# Antibody variants against ApaG

The binder, an antibody Fv, covered a patch of β-strands and neighbouring loops on ApaG from Anaeromyxobacter dehalogenans. This surface mixed exposed hydrophobic side chains with arginines and glutamates.

Target sequence: MSTAVTEGIEVTVRSTFRPERSEPGRFLFSYSVRVVNQGEAPAQLVSRHWIIVDANGEREEVVGDGVVGQQPHLEPGEHFEYTSFCVLKTPHGSMRGTYRMVRDDGQAFDATIAPFPLVVPGSLN

Starting design: VH: EVQLVQSGAEVKKPGSSVKVSCKASGGNFRRDVISWVRQAPGQGLEWMGGIIIRYDLINYAQKFQGRVTITADESTSTAYMELSSLRSEDTAVYYCARAREFYLPIDSWGQGTLVTVSS VL: NFMLTQPHSVSESPGKTVTISCTRSSGSIDDDPIYWYQQRPGSAPTTVIYRNDKRASGVPDRFSGSIDSSSNSASLTISGLKTEDEADYYCQSIDIPDLILVFGGGTKLTVL

All structures and binding outcomes described here were computed, not measured. Numbering is sequential along each chain. Binder residues are marked heavy or light, and all others belong to ApaG. Each candidate was made from, and compared with, the best design so far, called the template.

## 1. Heavy Tyr55Phe

Heavy Tyr55Phe, in CDR-H2, left predicted binding about the same. Phenylalanine lay against Phe85 and Val87 as tyrosine had, suggesting that the hydroxyl added little on this hydrophobic patch. The mutation was not kept.

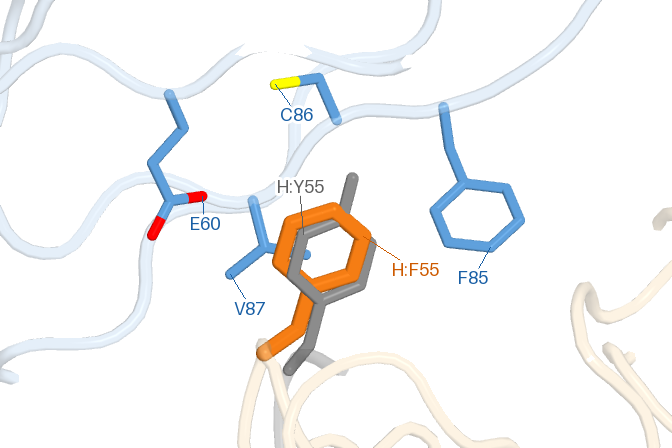
Heavy Tyr55Phe is shown with Glu60, Phe85 and Val87, with the old side chain gray, the new one orange and target residues blue. The close-ups each come from a single predicted structure, whose polar contacts are dashed; the description keeps to bonds found in a majority of the models.

## 2. Heavy Arg31Tyr

With heavy Arg31Tyr, in CDR-H1, the modelled interaction was essentially unchanged. Arginine had hydrogen-bonded to the Val63 backbone but sat near the positive charge of Arg48, whereas tyrosine only grazed Glu60 and Glu61. Losing a bond and relieving a repulsion may have cancelled out. The template stayed.

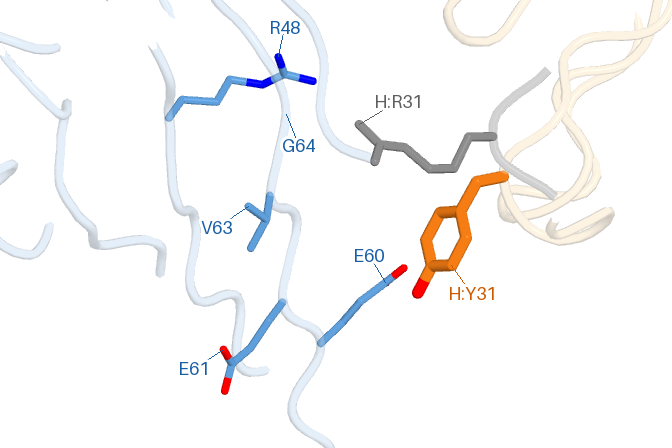
Heavy Arg31Tyr is shown with Arg48, Glu60, Glu61 and Val63.

## 3. Heavy Ile52Arg/Leu104Ser

Heavy Ile52Arg/Leu104Ser was predicted to diminish binding and was set aside. The isoleucine, in CDR-H2, had rested on Phe85, and the leucine, in CDR-H3, on Gly69. The candidate could not be placed reliably on the target. Polar replacements plausibly suited these nonpolar contacts poorly, but neither mutation was tested alone.

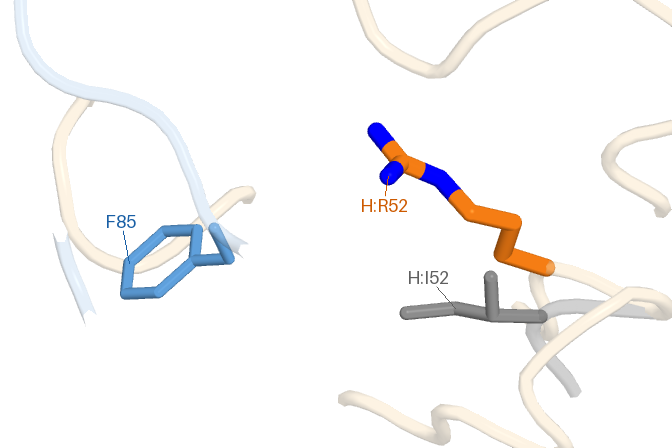
Heavy Ile52Arg is shown with Phe85.

## 4. Heavy Glu101Leu

Heavy Glu101Leu, in CDR-H3, was predicted to destabilize the complex severely. Glutamate had formed a salt bridge with Arg48, which an uncharged leucine cannot do, and no dependable binding geometry emerged. The charge pair therefore looked like an anchor, and glutamate was retained.

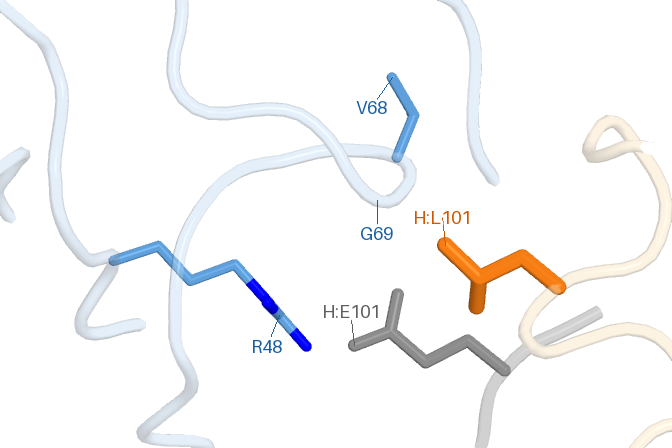
Heavy Glu101Leu is shown with Arg48, Val68 and Gly69.

## 5. Heavy Asp56Gly/Tyr103Asp

Heavy Asp56Gly/Tyr103Asp made the modelled interaction weaker and was dropped. Heavy Asp56 had held Arg26 through a salt bridge and a backbone hydrogen bond. Heavy Tyr103 had lain against Val68 and Ser84 while bonding to the Thr83 backbone. The new arrangement was uncertain, and the cost could have come from the missing charge, the missing ring or both.

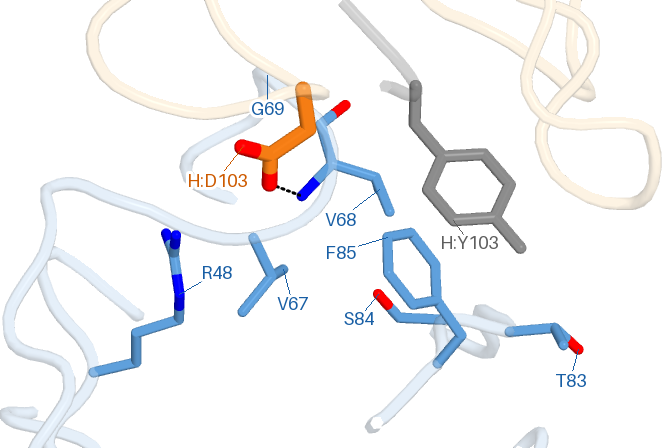
Heavy Tyr103Asp is shown with Val68, Thr83 and Ser84.

## 6. Heavy Arg31Glu

Heavy Arg31Glu had no appreciable effect on predicted binding and was not adopted. Reversing the charge removed the repulsion with Arg48, but glutamate formed no salt bridge in return and merely brushed Val63. An opposite charge nearby was evidently no guarantee of pairing.

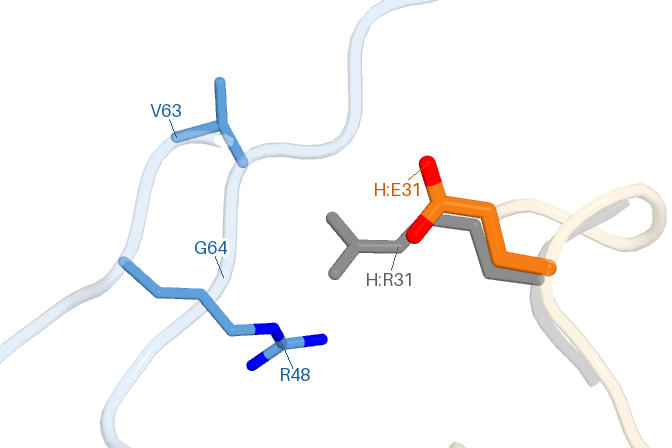
Heavy Arg31Glu is shown with Arg48, Val63 and Gly64.

## 7. Heavy Arg31Ile

Predicted stability stayed about level with heavy Arg31Ile, so the template stood. Isoleucine lost the bond to Val63 and made no lasting target contact. With basic, aromatic, acidic and aliphatic residues faring alike, this position appeared to contribute little.

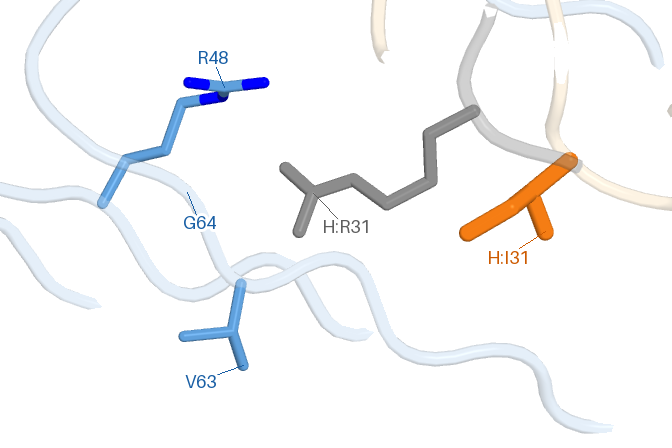
Heavy Arg31Ile is shown with Arg48, Val63 and Gly64.

## 8. Light Leu99Ile

Light Leu99Ile, in CDR-L3, was predicted to boost binding, and the candidate became the template. Leucine had touched Arg21 and Phe85, while isoleucine kept only Phe85. Branching closer to the backbone may have fitted better beside that ring, though the contacts alone did not explain the gain.

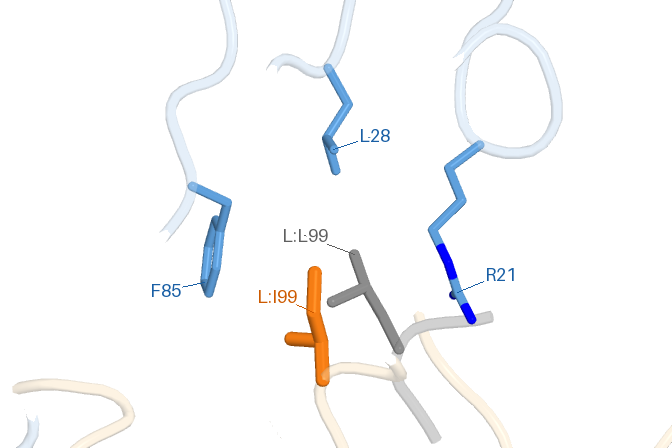
Light Leu99Ile is shown with Arg21, Leu28 and Phe85.

## 9. Heavy Glu101Trp/light Asp32Gln

With heavy Glu101Trp/light Asp32Gln, the modelled interaction got much weaker, and the pair was discarded. No trustworthy placement was found. Tryptophan could not replace the salt bridge to Arg48, whereas light Asp32, in CDR-L1, had only skimmed Gln70. Candidate 4 made the heavy mutation the likelier cause, without clearing the light one.

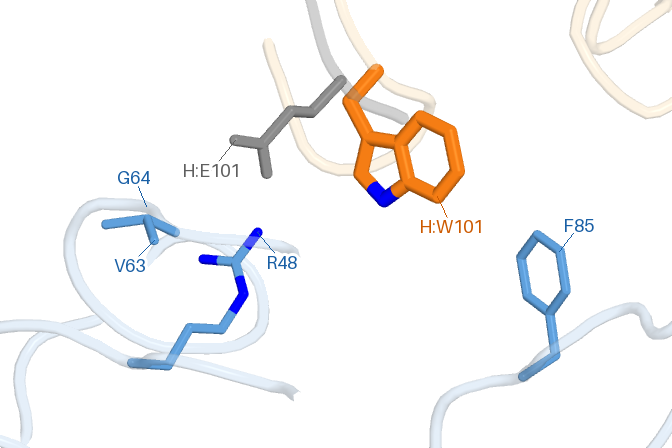
Heavy Glu101Trp is shown with Arg48, Val63 and Phe85.

## 10. Heavy Tyr55Trp/Leu57Tyr

Heavy Tyr55Trp/Leu57Tyr was predicted to stabilize the complex greatly, and both CDR-H2 mutations entered the template. Tryptophan kept the contacts with Phe85 and Val87, reached Cys86 and hydrogen-bonded to Glu60. Heavy Leu57 had leaned on Leu28 and Phe85; its tyrosine replacement met Leu28 and Val87 and bonded to the Arg21 backbone.

Both new side chains combine a broad ring with a hydrogen-bond donor, which probably suited a hydrophobic patch with a polar rim. Their individual contributions were not separated.

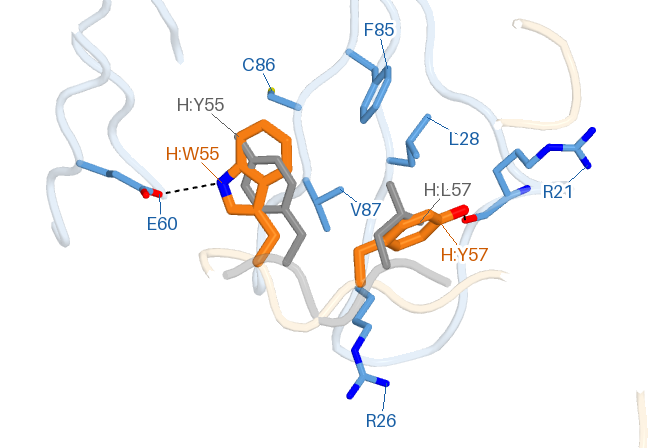
Heavy Tyr55Trp/Leu57Tyr is shown with Arg21, Leu28, Glu60, Phe85, Cys86 and Val87.

## 11. Heavy Arg54Ile

Heavy Arg54Ile, in CDR-H2, sharply diminished predicted binding and was not kept. Arginine had formed a salt bridge with Glu60, and the candidate had no well-defined position on ApaG. A short, branched side chain apparently offered too little in exchange for that pairing.

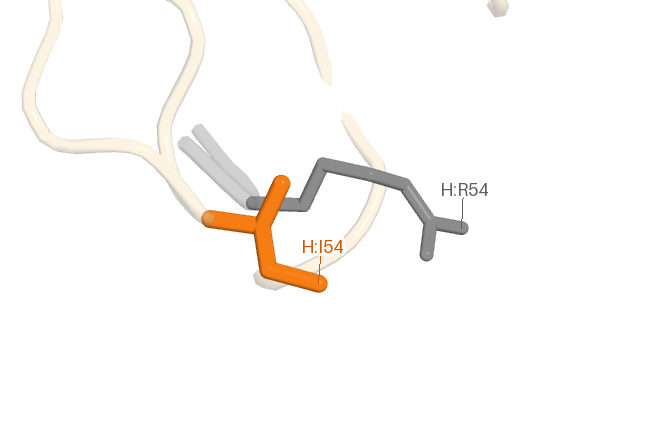
Heavy Arg54Ile is shown with the old binder laid onto the new pose and no target residue close enough to draw.

## 12. Heavy Arg54Ile/light Asp98Glu

The modelled interaction became far weaker with heavy Arg54Ile/light Asp98Glu, leaving the template in place. Isoleucine touched Glu60 without pairing with its charge, and heavy Trp55 and heavy Tyr57 lost their hydrogen bonds. Light Glu98 preserved the aspartate's salt bridge to Arg21 and added a backbone hydrogen bond, but this did not offset the isoleucine.

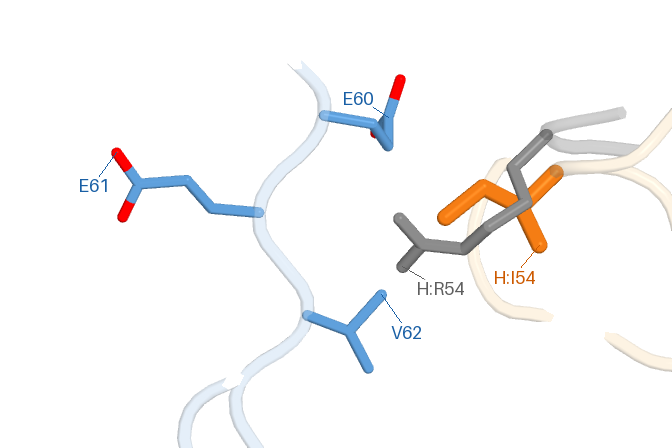
Heavy Arg54Ile is shown with Glu60, Glu61 and Val62.

## 13. Heavy Tyr103Lys

Heavy Tyr103Lys was predicted to destabilize the complex markedly and was dropped. Lysine kept the Val68 contact and the bond to the Thr83 backbone but lost Ser84. Elsewhere, heavy Arg54 gave up Glu60 and sat near the like-charged Arg48, while light Arg51 lost Gly69. The ring may have helped seat the whole binder in a way a flexible, charged chain could not.

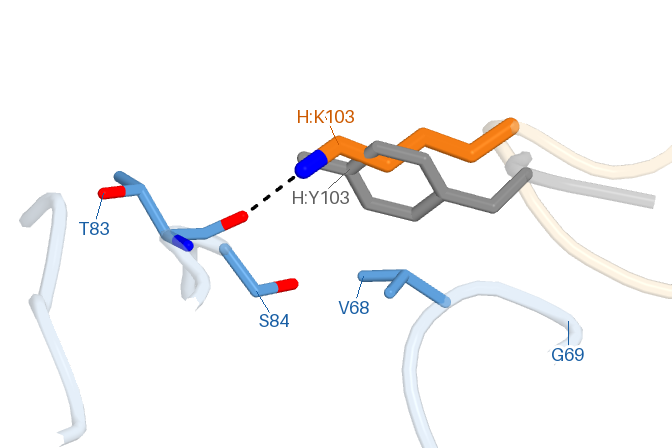
Heavy Tyr103Lys is shown with Val68, Thr83 and Ser84.

## 14. Heavy Tyr57Trp/light Arg51Tyr

Heavy Tyr57Trp/light Arg51Tyr probably weakened the modelled interaction and was not adopted. Tryptophan retained the contacts of heavy Tyr57 and also pressed against Arg21 and Arg26. In CDR-L2, light Tyr51 still covered Gly69 and Gln70 but traded a hydrogen bond to the Gly69 backbone for one to Gln70. These contacts did not clearly account for a loss.

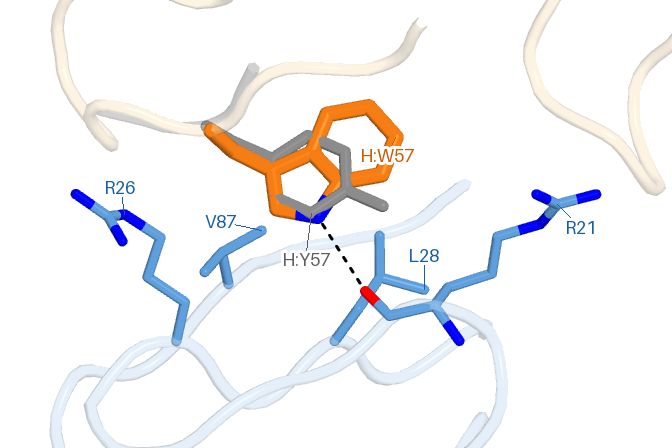
Heavy Tyr57Trp is shown with Arg21, Arg26, Leu28 and Val87.

## 15. Light Pro97Phe

With light Pro97Phe, in CDR-L3, the modelled interaction got stronger, and the mutation was carried forward. In the template, proline had made only a backbone hydrogen bond to Arg18. Phenylalanine kept it and also lay against that residue, while light Ile96 gained contact with Phe85. Aromatic rings associate favourably with arginine, which may explain the improvement.

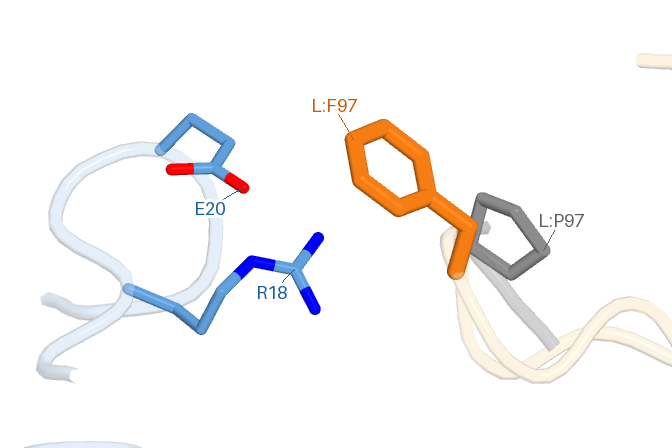
Light Pro97Phe is shown with Arg18 and Glu20.

## 16. Heavy Glu101Gln/light Arg51Lys

Heavy Glu101Gln/light Arg51Lys was predicted to diminish binding greatly and was discarded. Glutamine, similar to glutamate in shape but neutral, made only glancing contact with Arg48. Lysine still touched Gly69 but lacked the arginine's Gln70 contact and its bonds to the Val68 and Gly69 backbone. Heavy Arg54 and heavy Trp55 also lost their polar links to Glu60. The result fitted a need for negative charge opposite Arg48, although the lysine may have contributed.

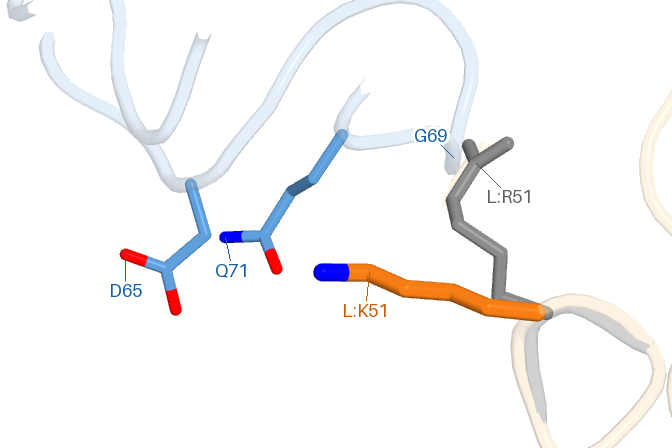
Light Arg51Lys is shown with Asp65, Gly69 and Gln71, with the old binder laid onto the new pose.

## 17. Heavy Arg54Phe

Heavy Arg54Phe left predicted stability roughly unchanged, and the template was retained. Phenylalanine gave up the salt bridge but lay across Glu60 and, like arginine, Val62. Heavy Trp55 and heavy Tyr57 lost their hydrogen bonds, while heavy Arg31 gained one to the Glu61 backbone. Positive charge thus seemed dispensable here. A broad ring may have compensated where isoleucine could not, although isoleucine was tested on an earlier template.

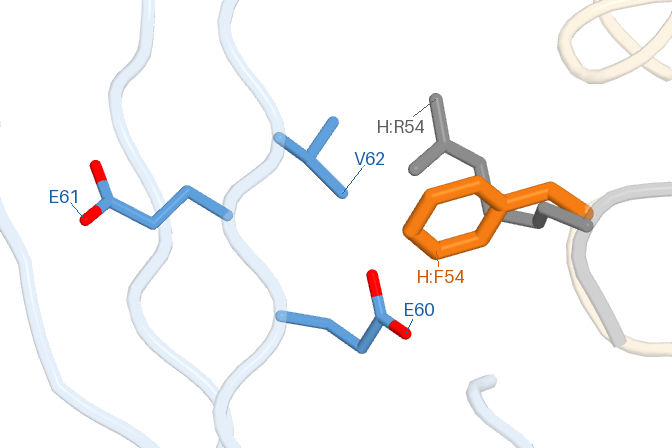
Heavy Arg54Phe is shown with Glu60, Glu61 and Val62.

## The final design and what ApaG favours

The best design was candidate 15, carrying heavy Tyr55Trp/Leu57Tyr and light Pro97Phe/Leu99Ile. Its modelled interaction was far stronger than that of the starting design, and its interface was predicted with confidence.

Final design: VH: EVQLVQSGAEVKKPGSSVKVSCKASGGNFRRDVISWVRQAPGQGLEWMGGIIIRWDYINYAQKFQGRVTITADESTSTAYMELSSLRSEDTAVYYCARAREFYLPIDSWGQGTLVTVSS VL: NFMLTQPHSVSESPGKTVTISCTRSSGSIDDDPIYWYQQRPGSAPTTVIYRNDKRASGVPDRFSGSIDSSSNSASLTISGLKTEDEADYYCQSIDIFDIILVFGGGTKLTVL

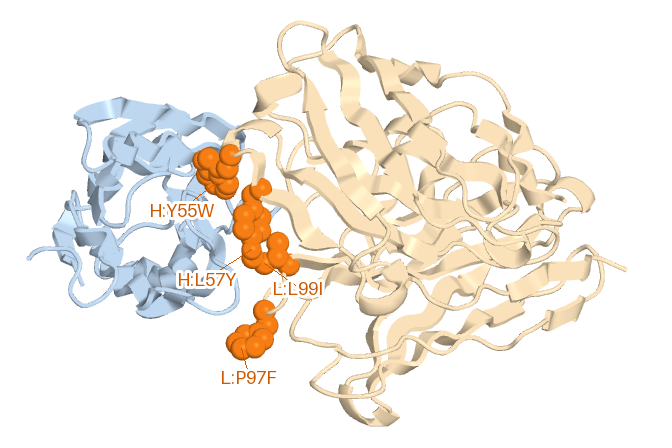
The final complex is shown with ApaG pale blue, the binder pale orange and the side chains that differ from the start as orange spheres.

The predictions favoured hydrophobic cover over Phe85, Leu28 and Val87. Heavy Ile52, heavy Phe102, light Ile96 and light Ile99 gathered around Phe85, while heavy Trp55 and heavy Tyr57 together supplied aromatic surface and hydrogen bonds to the rim. Tyrosine was preferred at heavy 103, beside Val68 and Thr83, and phenylalanine at light 97, against Arg18.

Among the charges, the clearest preference was for glutamate at heavy 101, opposite Arg48. Heavy Asp56 paired with Arg26, light Asp98 paired with Arg21, and light Arg51 bonded to the Val68–Gly69 backbone, though none was varied alone. Heavy 54 accepted arginine or phenylalanine over Glu60 and Val62, and heavy 31 tolerated everything tried.

The predictions argued against neutralizing heavy Glu101, placing isoleucine at heavy 54 or exchanging the ring of heavy Tyr103 for a charged side chain. They also disfavoured making heavy Ile52 and heavy Leu104 polar together.